Designing a small binder for a Lactiplantibacillus DUF1801 protein

The surface our binder covers is a largely hydrophobic patch, where several strands lie beside the target's last helix, bordered by polar loops. The target is a DUF1801 domain-containing protein from Lactiplantibacillus, and the binder has 94 residues, with two long helices and a stretch of loop and strand between them. Every complex here is a model, and every binding outcome is a prediction drawn from it.

Here is the target: MPFYEHDKQYVSIAAYQAHVSLSISADLDDATLTAAKTAGYATGQKRLNIGLDQPVPVALVRQVLQLIA

And here is the starting binder: MEEEKKEKEEKIELIDKIKEVAVKILEKLKEYIKKRNENGNEEPEPDIAEEQIEIVANVSPKTLKKLMELTKAIMDAAEDLRKKALEEAEEEEE

Predicted complex (target, then binder):
Amino acid sequence: MPFYEHDKQYVSIAAYQAHVSLSISADLDDATLTAAKTAGYATGQKRLNIGLDQPVPVALVRQVLQLIA
Amino acid sequence: MEEEKKEKEEKIELIDKIKEVAVKILEKLKEYIKKRNENGNEEPEPDIAEEQIEIVANVSPKTLKKLMELTKAIMDAAEDLRKKALEEAEEEEE
Repeated sequence: MPFYEHDKQYVSIAAYQAHVSLSISADLDDATLTAAKTAGYATGQKRLNIGLDQPVPVALVRQVLQLIA
Repeated sequence: MEEEKKEKEEKIELIDKIKEVAVKILEKLKEYIKKRNENGNEEPEPDIAEEQIEIVANVSPKTLKKLMELTKAIMDAAEDLRKKALEEAEEEEE
């Protein structure tokens, strides 16, 4: 469940043993999915995963947040 | 009355909320790291585990650092998006 919501929109983060995740209330568009895969980051339908050995991809994070902003 | 104006206000409000939450998460993560250092690297159950960091008690310092980096990136991105939204509103008023 999201840790906060505003009118059907949410942003969520989670930490796991091997990665951290950024999730949003909207589907990632094709451009964002392609950019993430090209840069080497795993994705789900609404999620960007960042491995512990990977740098946090600032541009991708901004792009993901822009989908709901 | 105007749906476009209402949508812009909701967008800015969401962005401001994301920034506010990111600041709170950063502060709570700093407290967790401080508690771990004071407890001699014991992993006590954190008080805010019911939120976005519920599994923090089982994660390494490397994972906590990455979570802090992600939270900061979210905060910076929210600030950038807020500035862009305000600039676009000013251009349309011309």

We compare each mutant with the parent, meaning the best design so far.

1. We try E to Y at position 54 and A to R at position 85; binding rises, per the model. Neither old residue has a steady contact. Y54, in a binder strand, makes a backbone-to-backbone hydrogen bond with target I13, while R85, in the second helix, hydrogen-bonds to the backbone of target A69. These anchors seem to outweigh the first helix's lost contacts with target F3 and Y4. This mutant becomes the parent.

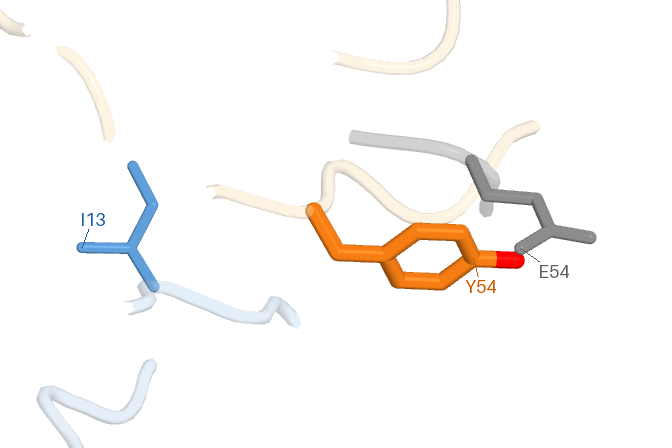
E to Y at position 54 beside target I13, with the old binder laid onto the new pose, the old side chain gray, the new one orange and target residues blue. These views use one predicted model apiece and draw its polar contacts as dashes; the discussion ignores those that don't recur across predictions.

2. Predicted binding by the mutant with L to F at position 14 and A to P at position 78 trails the parent's. In the first helix, F14 keeps target Q9 and I68, gives up A69 and reaches Y4, H6 and V11. P78 loses a faint touch on target L65. Proline cannot donate the backbone hydrogen bond a helix needs, which may cancel any benefit from the ring. The parent stays.

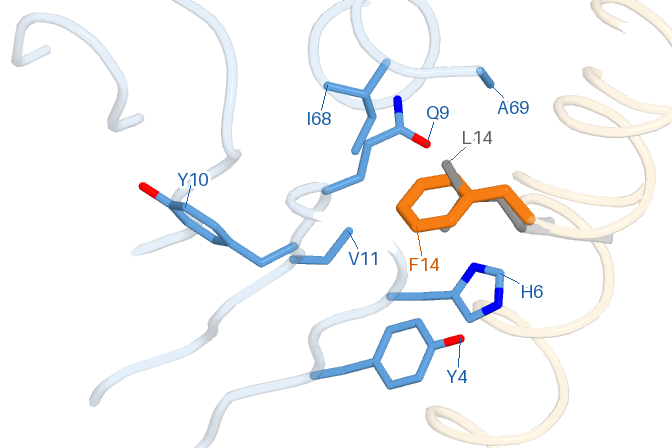
L to F at position 14, with target Y4, H6, Q9, V11, I68 and A69.

3. Q to F at position 52 with L to P at position 70 greatly weakens predicted binding. In the parent, loop residue Q52 rests against target Y10, and L70, in the second helix, nestles among target I13, V20, L22, I50 and V56. The mutant has no reliable placement on the target. Proline could both underfill that pocket and distort the helix, though we cannot separate the two substitutions.

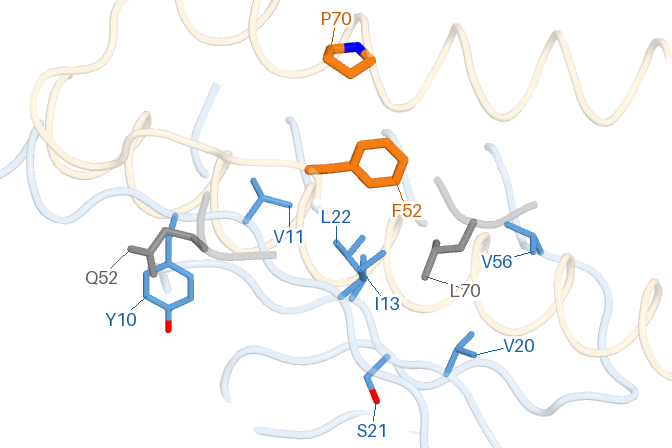
L to P at position 70 and Q to F at position 52, laid onto the parent's pose near target Y10, I13, V20 and L22.

4. Our calculations indicate that L to P at position 70 with A to T at position 77 strongly disfavors complex formation. Again no trustworthy pose emerges. A77 normally lies against target R62, and branched threonine suits a helix less well, but the substitution shared with the previous mutant makes position 70 the likelier cause.

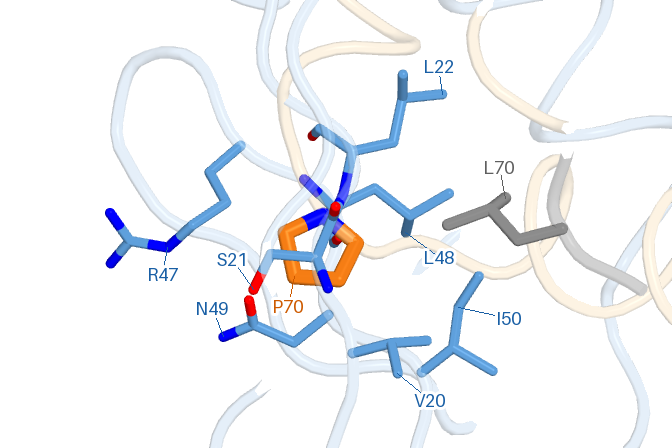
L to P at position 70, laid onto the parent's pose near target V20, L22 and I50.

5. Next come L to Q at position 81 and R to K at position 85; modelled binding drops. L81, in the second helix, leans on target L65 and Q66. Glutamine hydrogen-bonds to Q66 but loses L65, while K85 keeps the bond to target A69. Trading a hydrophobic contact for a polar one is the plausible cost, and we keep the parent.

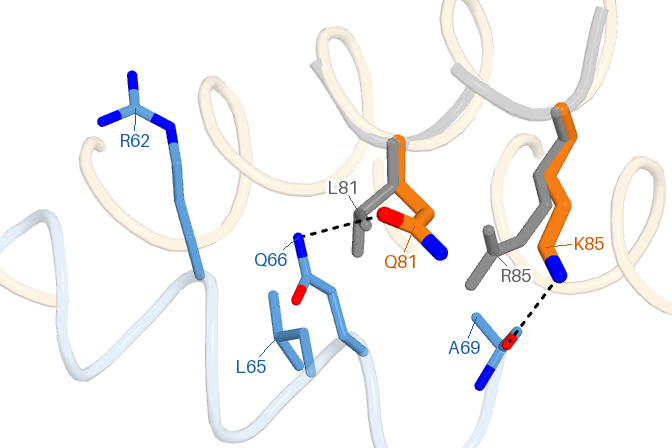
L to Q at position 81 and R to K at position 85, with target L65, Q66 and A69.

6. The mutant with V to E at position 56 and L to S at position 67 surpasses the parent in predicted binding. The binder's V56 only grazes target A15. E56 pairs backbones with A15, lies against target Y16 and hydrogen-bonds to the backbone of target Q17, and binder Q52 now pairs with target I13. In the second helix, S67 merely brushes target I13, A15 and V20, where leucine sat snugly. The smaller residue may let the binder settle along the target's strand, but neither substitution is tested alone. Both carry forward.

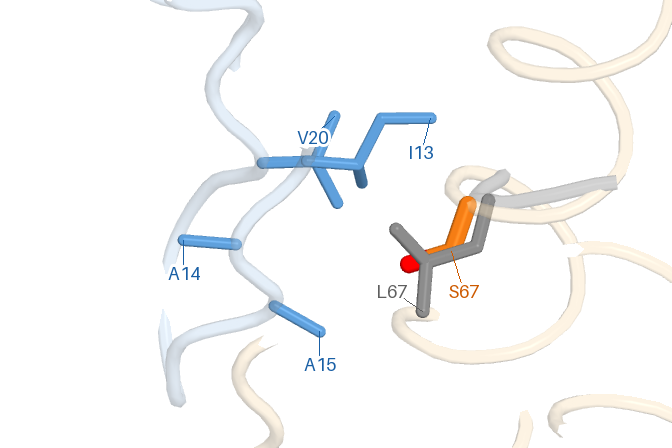
L to S at position 67, with target I13, A14, A15 and V20.

7. V to W at position 59 with S to N at position 60 weakens binding in the model. V59, in the loop before the second helix, fits against target Y16 and Q17, and S60 skims target L52. Neither replacement holds a contact, and binder Q52 loses its backbone bond to target I13. Tryptophan may be too bulky here.

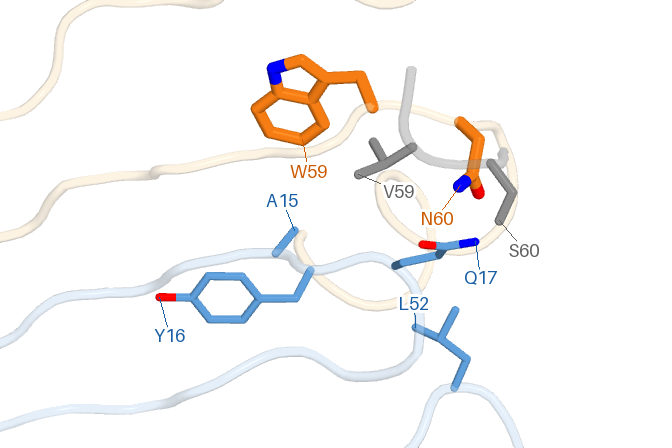
V to W at position 59 and S to N at position 60, with target Y16, Q17 and L52.

8. By our calculations, Q to F at position 52 with L to H at position 70 heavily disfavors the complex. The model cannot place this mutant with confidence. Histidine is easier on a helix than proline, but it brings a polar ring to leucine's oily pocket. That suggests the pocket's chemistry matters, although F52 could contribute by disturbing the pairing with target I13.

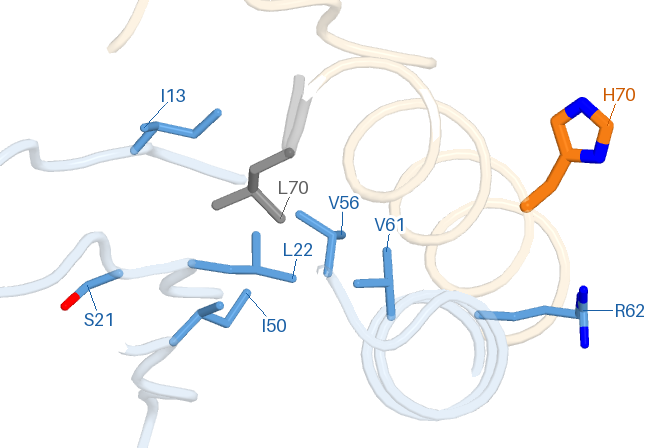
L to H at position 70, laid onto the parent's pose near target I13, L22, I50 and V56.

9. We try E to R at position 51 and A to P at position 78; predicted binding falls. Loop residue E51 hydrogen-bonds to target H6, whereas arginine just skirts target V11 and S12. P78 again loses its light contact with target L65. The missing hydrogen bond, the helix proline or both could be responsible.

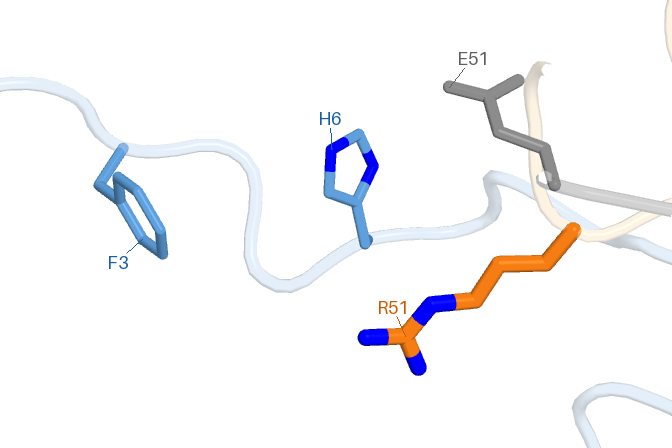
E to R at position 51, with target F3 and H6.

10. With N to R at position 58 and K to R at position 62, computed binding resembles the parent's. Either residue at loop position 58 hardly meets target Q17. At the start of the second helix, R62 does what lysine does, lying on target L52 and forming a salt bridge with target D53. Either positive side chain seems to serve, and the parent stands.

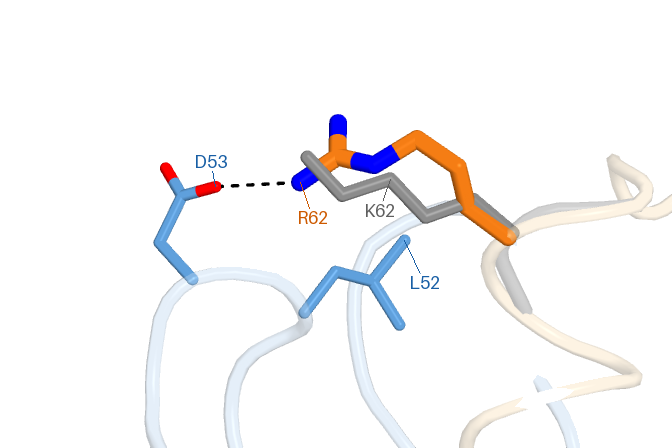
K to R at position 62, with target L52 and D53.

11. E to V at position 56 with V to F at position 59 is predicted to weaken binding. The binder's V56 keeps the backbone bond to target A15 but loses Y16 and Q17, and F59 finds no steady partner. The pose shifts, and binder Q52 unpairs from target I13. Both substitutions give up the same target loop, which probably explains the decline.

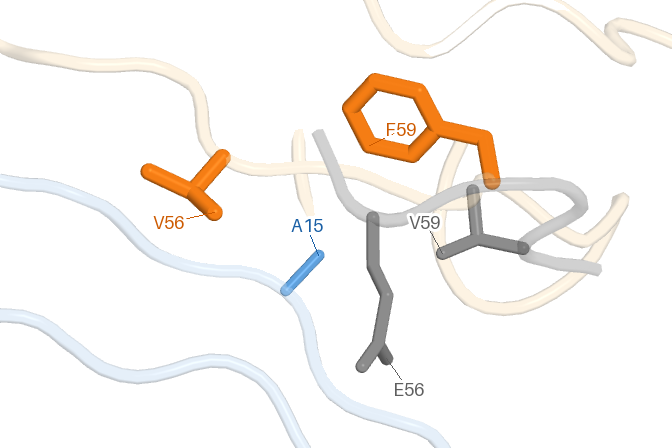
E to V at position 56 and V to F at position 59 near target A15, with the old binder laid onto the new pose.

12. Our calculations indicate that L to I at position 14 with Q to Y at position 52 favors complex formation. Position 14 moves from target Q9 to Y10, and Y52 keeps the backbone bond to target I13. Binder K17 also gains target Y10, and binder V21 gains Q9 and V11, so the first helix may be better seated. This is the new parent. Its tolerance of a ring at 52 points further toward position 70 in mutants 3 and 8.

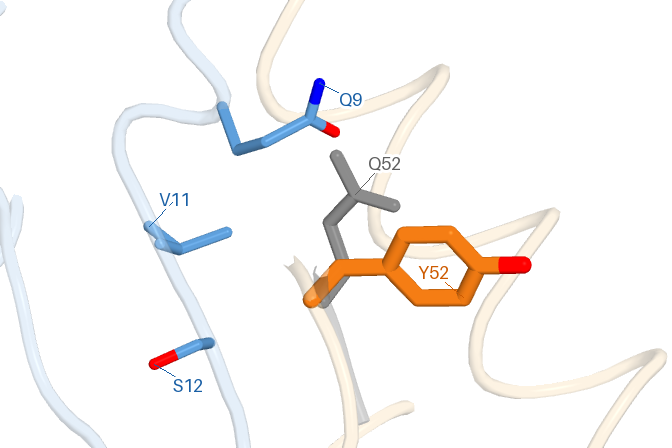
Q to Y at position 52, with target Q9, V11 and S12.

13. Now we have R to I at position 36 and L to P at position 70; binding drops steeply, per the model. No dependable pose is found. R36, in the first helix, has no steady target contact to lose, so the likely cause is once more the removal of leucine from its pocket.

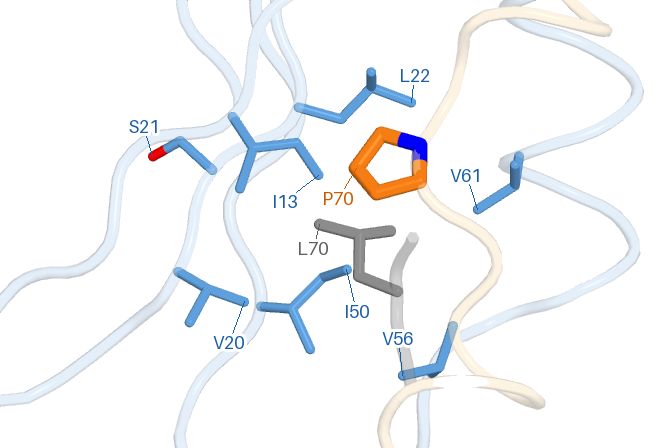
L to P at position 70, laid onto the parent's pose near target I13, V20, L22, I50 and V56.

14. Expected binding with V to T at position 21 and K to R at position 34 is about level with the parent's. Both sit in the first helix. Threonine, shaped much like valine, keeps target V11 but lets go of Q9, while position 34 stays clear of the target. Neither substitution is kept.

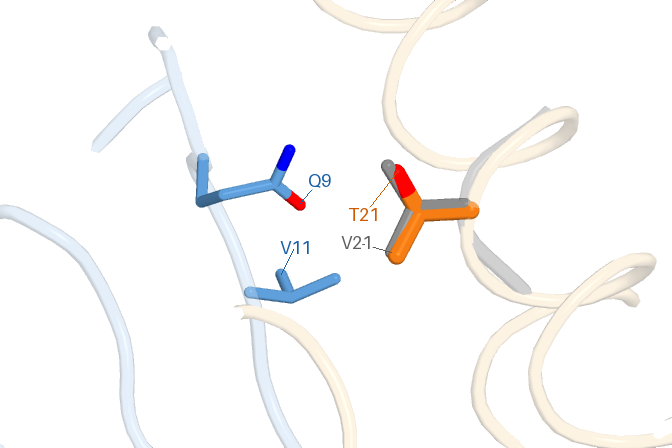
V to T at position 21, with target Q9 and V11.

15. V to Y at position 59 with L to G at position 81 sharply weakens modelled binding. Y59 loses target Y16 and only brushes A15. Glycine leaves nothing to cover target L65 and Q66, and tends to loosen a helix. Binder Y52 and Y54 gain backbone bonds to target V11, hinting at a slipped strand pairing, while binder K17 and I18 lose contacts. Either substitution could contribute.

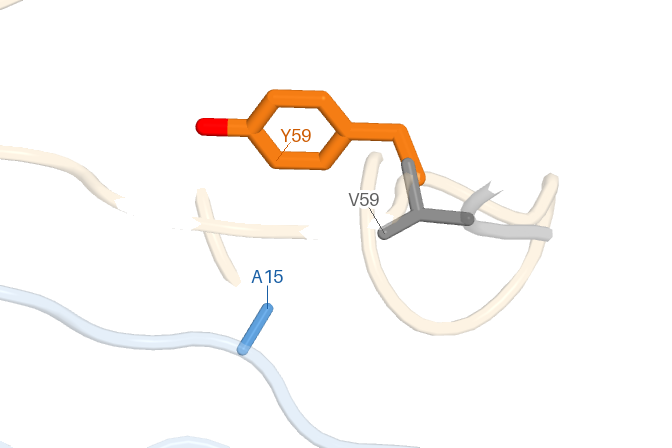
V to Y at position 59 near target A15, with the old binder laid onto the new pose.

16. Our calculations find N to F at position 58 with I to L at position 74 roughly neutral toward complex formation. F58 loses the hydrogen bond from its backbone to target Q17. In the second helix, L74 keeps target L22 and exchanges I13 for V11 and L65. One hydrophobic fit appears to replace another, and the parent stays.

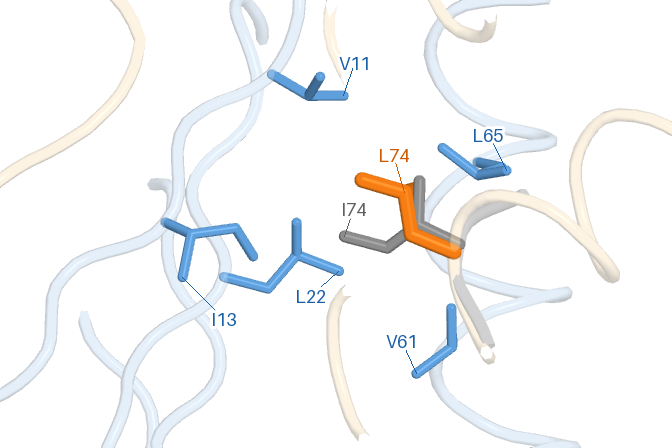
I to L at position 74, with target V11, I13, L22 and L65.

The best design is mutant 12, carrying the binder's new I14, Y52, Y54, E56, S67 and R85. Its predicted binding is far better than the starting design's, and its interface is modelled with confidence.

Here is its sequence: MEEEKKEKEEKIEIIDKIKEVAVKILEKLKEYIKKRNENGNEEPEPDIAEEYIYIEANVSPKTLKKSMELTKAIMDAAEDLRKKRLEEAEEEEE

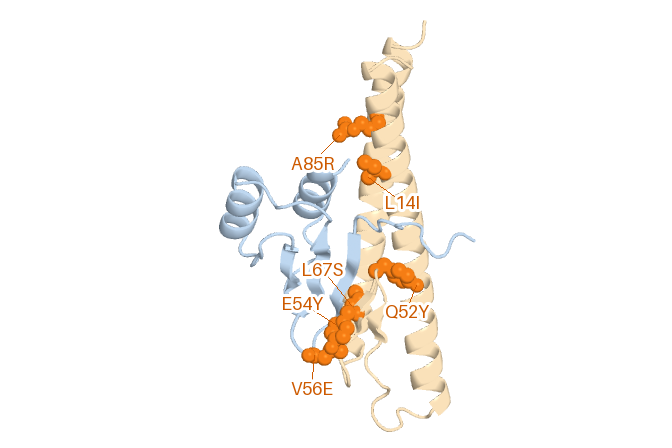
The final complex, with the target pale blue, the binder pale orange and side chains that differ from the start as orange spheres.

So what does this target want? The predictions favor a hydrophobic face on the binder's second helix: leucine at 70 in the pocket around target V20, L22 and I50, isoleucine or leucine at 74, and leucine at 81 against target L65. Around it they favor a positive residue at 62 for target D53, and arginine at 85 reaching target A69. Beside that helix, they favor binder positions 52, 54 and 56 pairing backbones with target I13 and A15, with tyrosines at 52 and 54, glutamate at 56 alongside serine at 67, and a compact valine at 59. On the first helix, isoleucine at 14 meets target Y10.

Bearing in mind that every substitution comes paired with another, the predictions argue against proline in the second helix, histidine at 70, aromatic rings at 59, and glutamine or glycine at 81.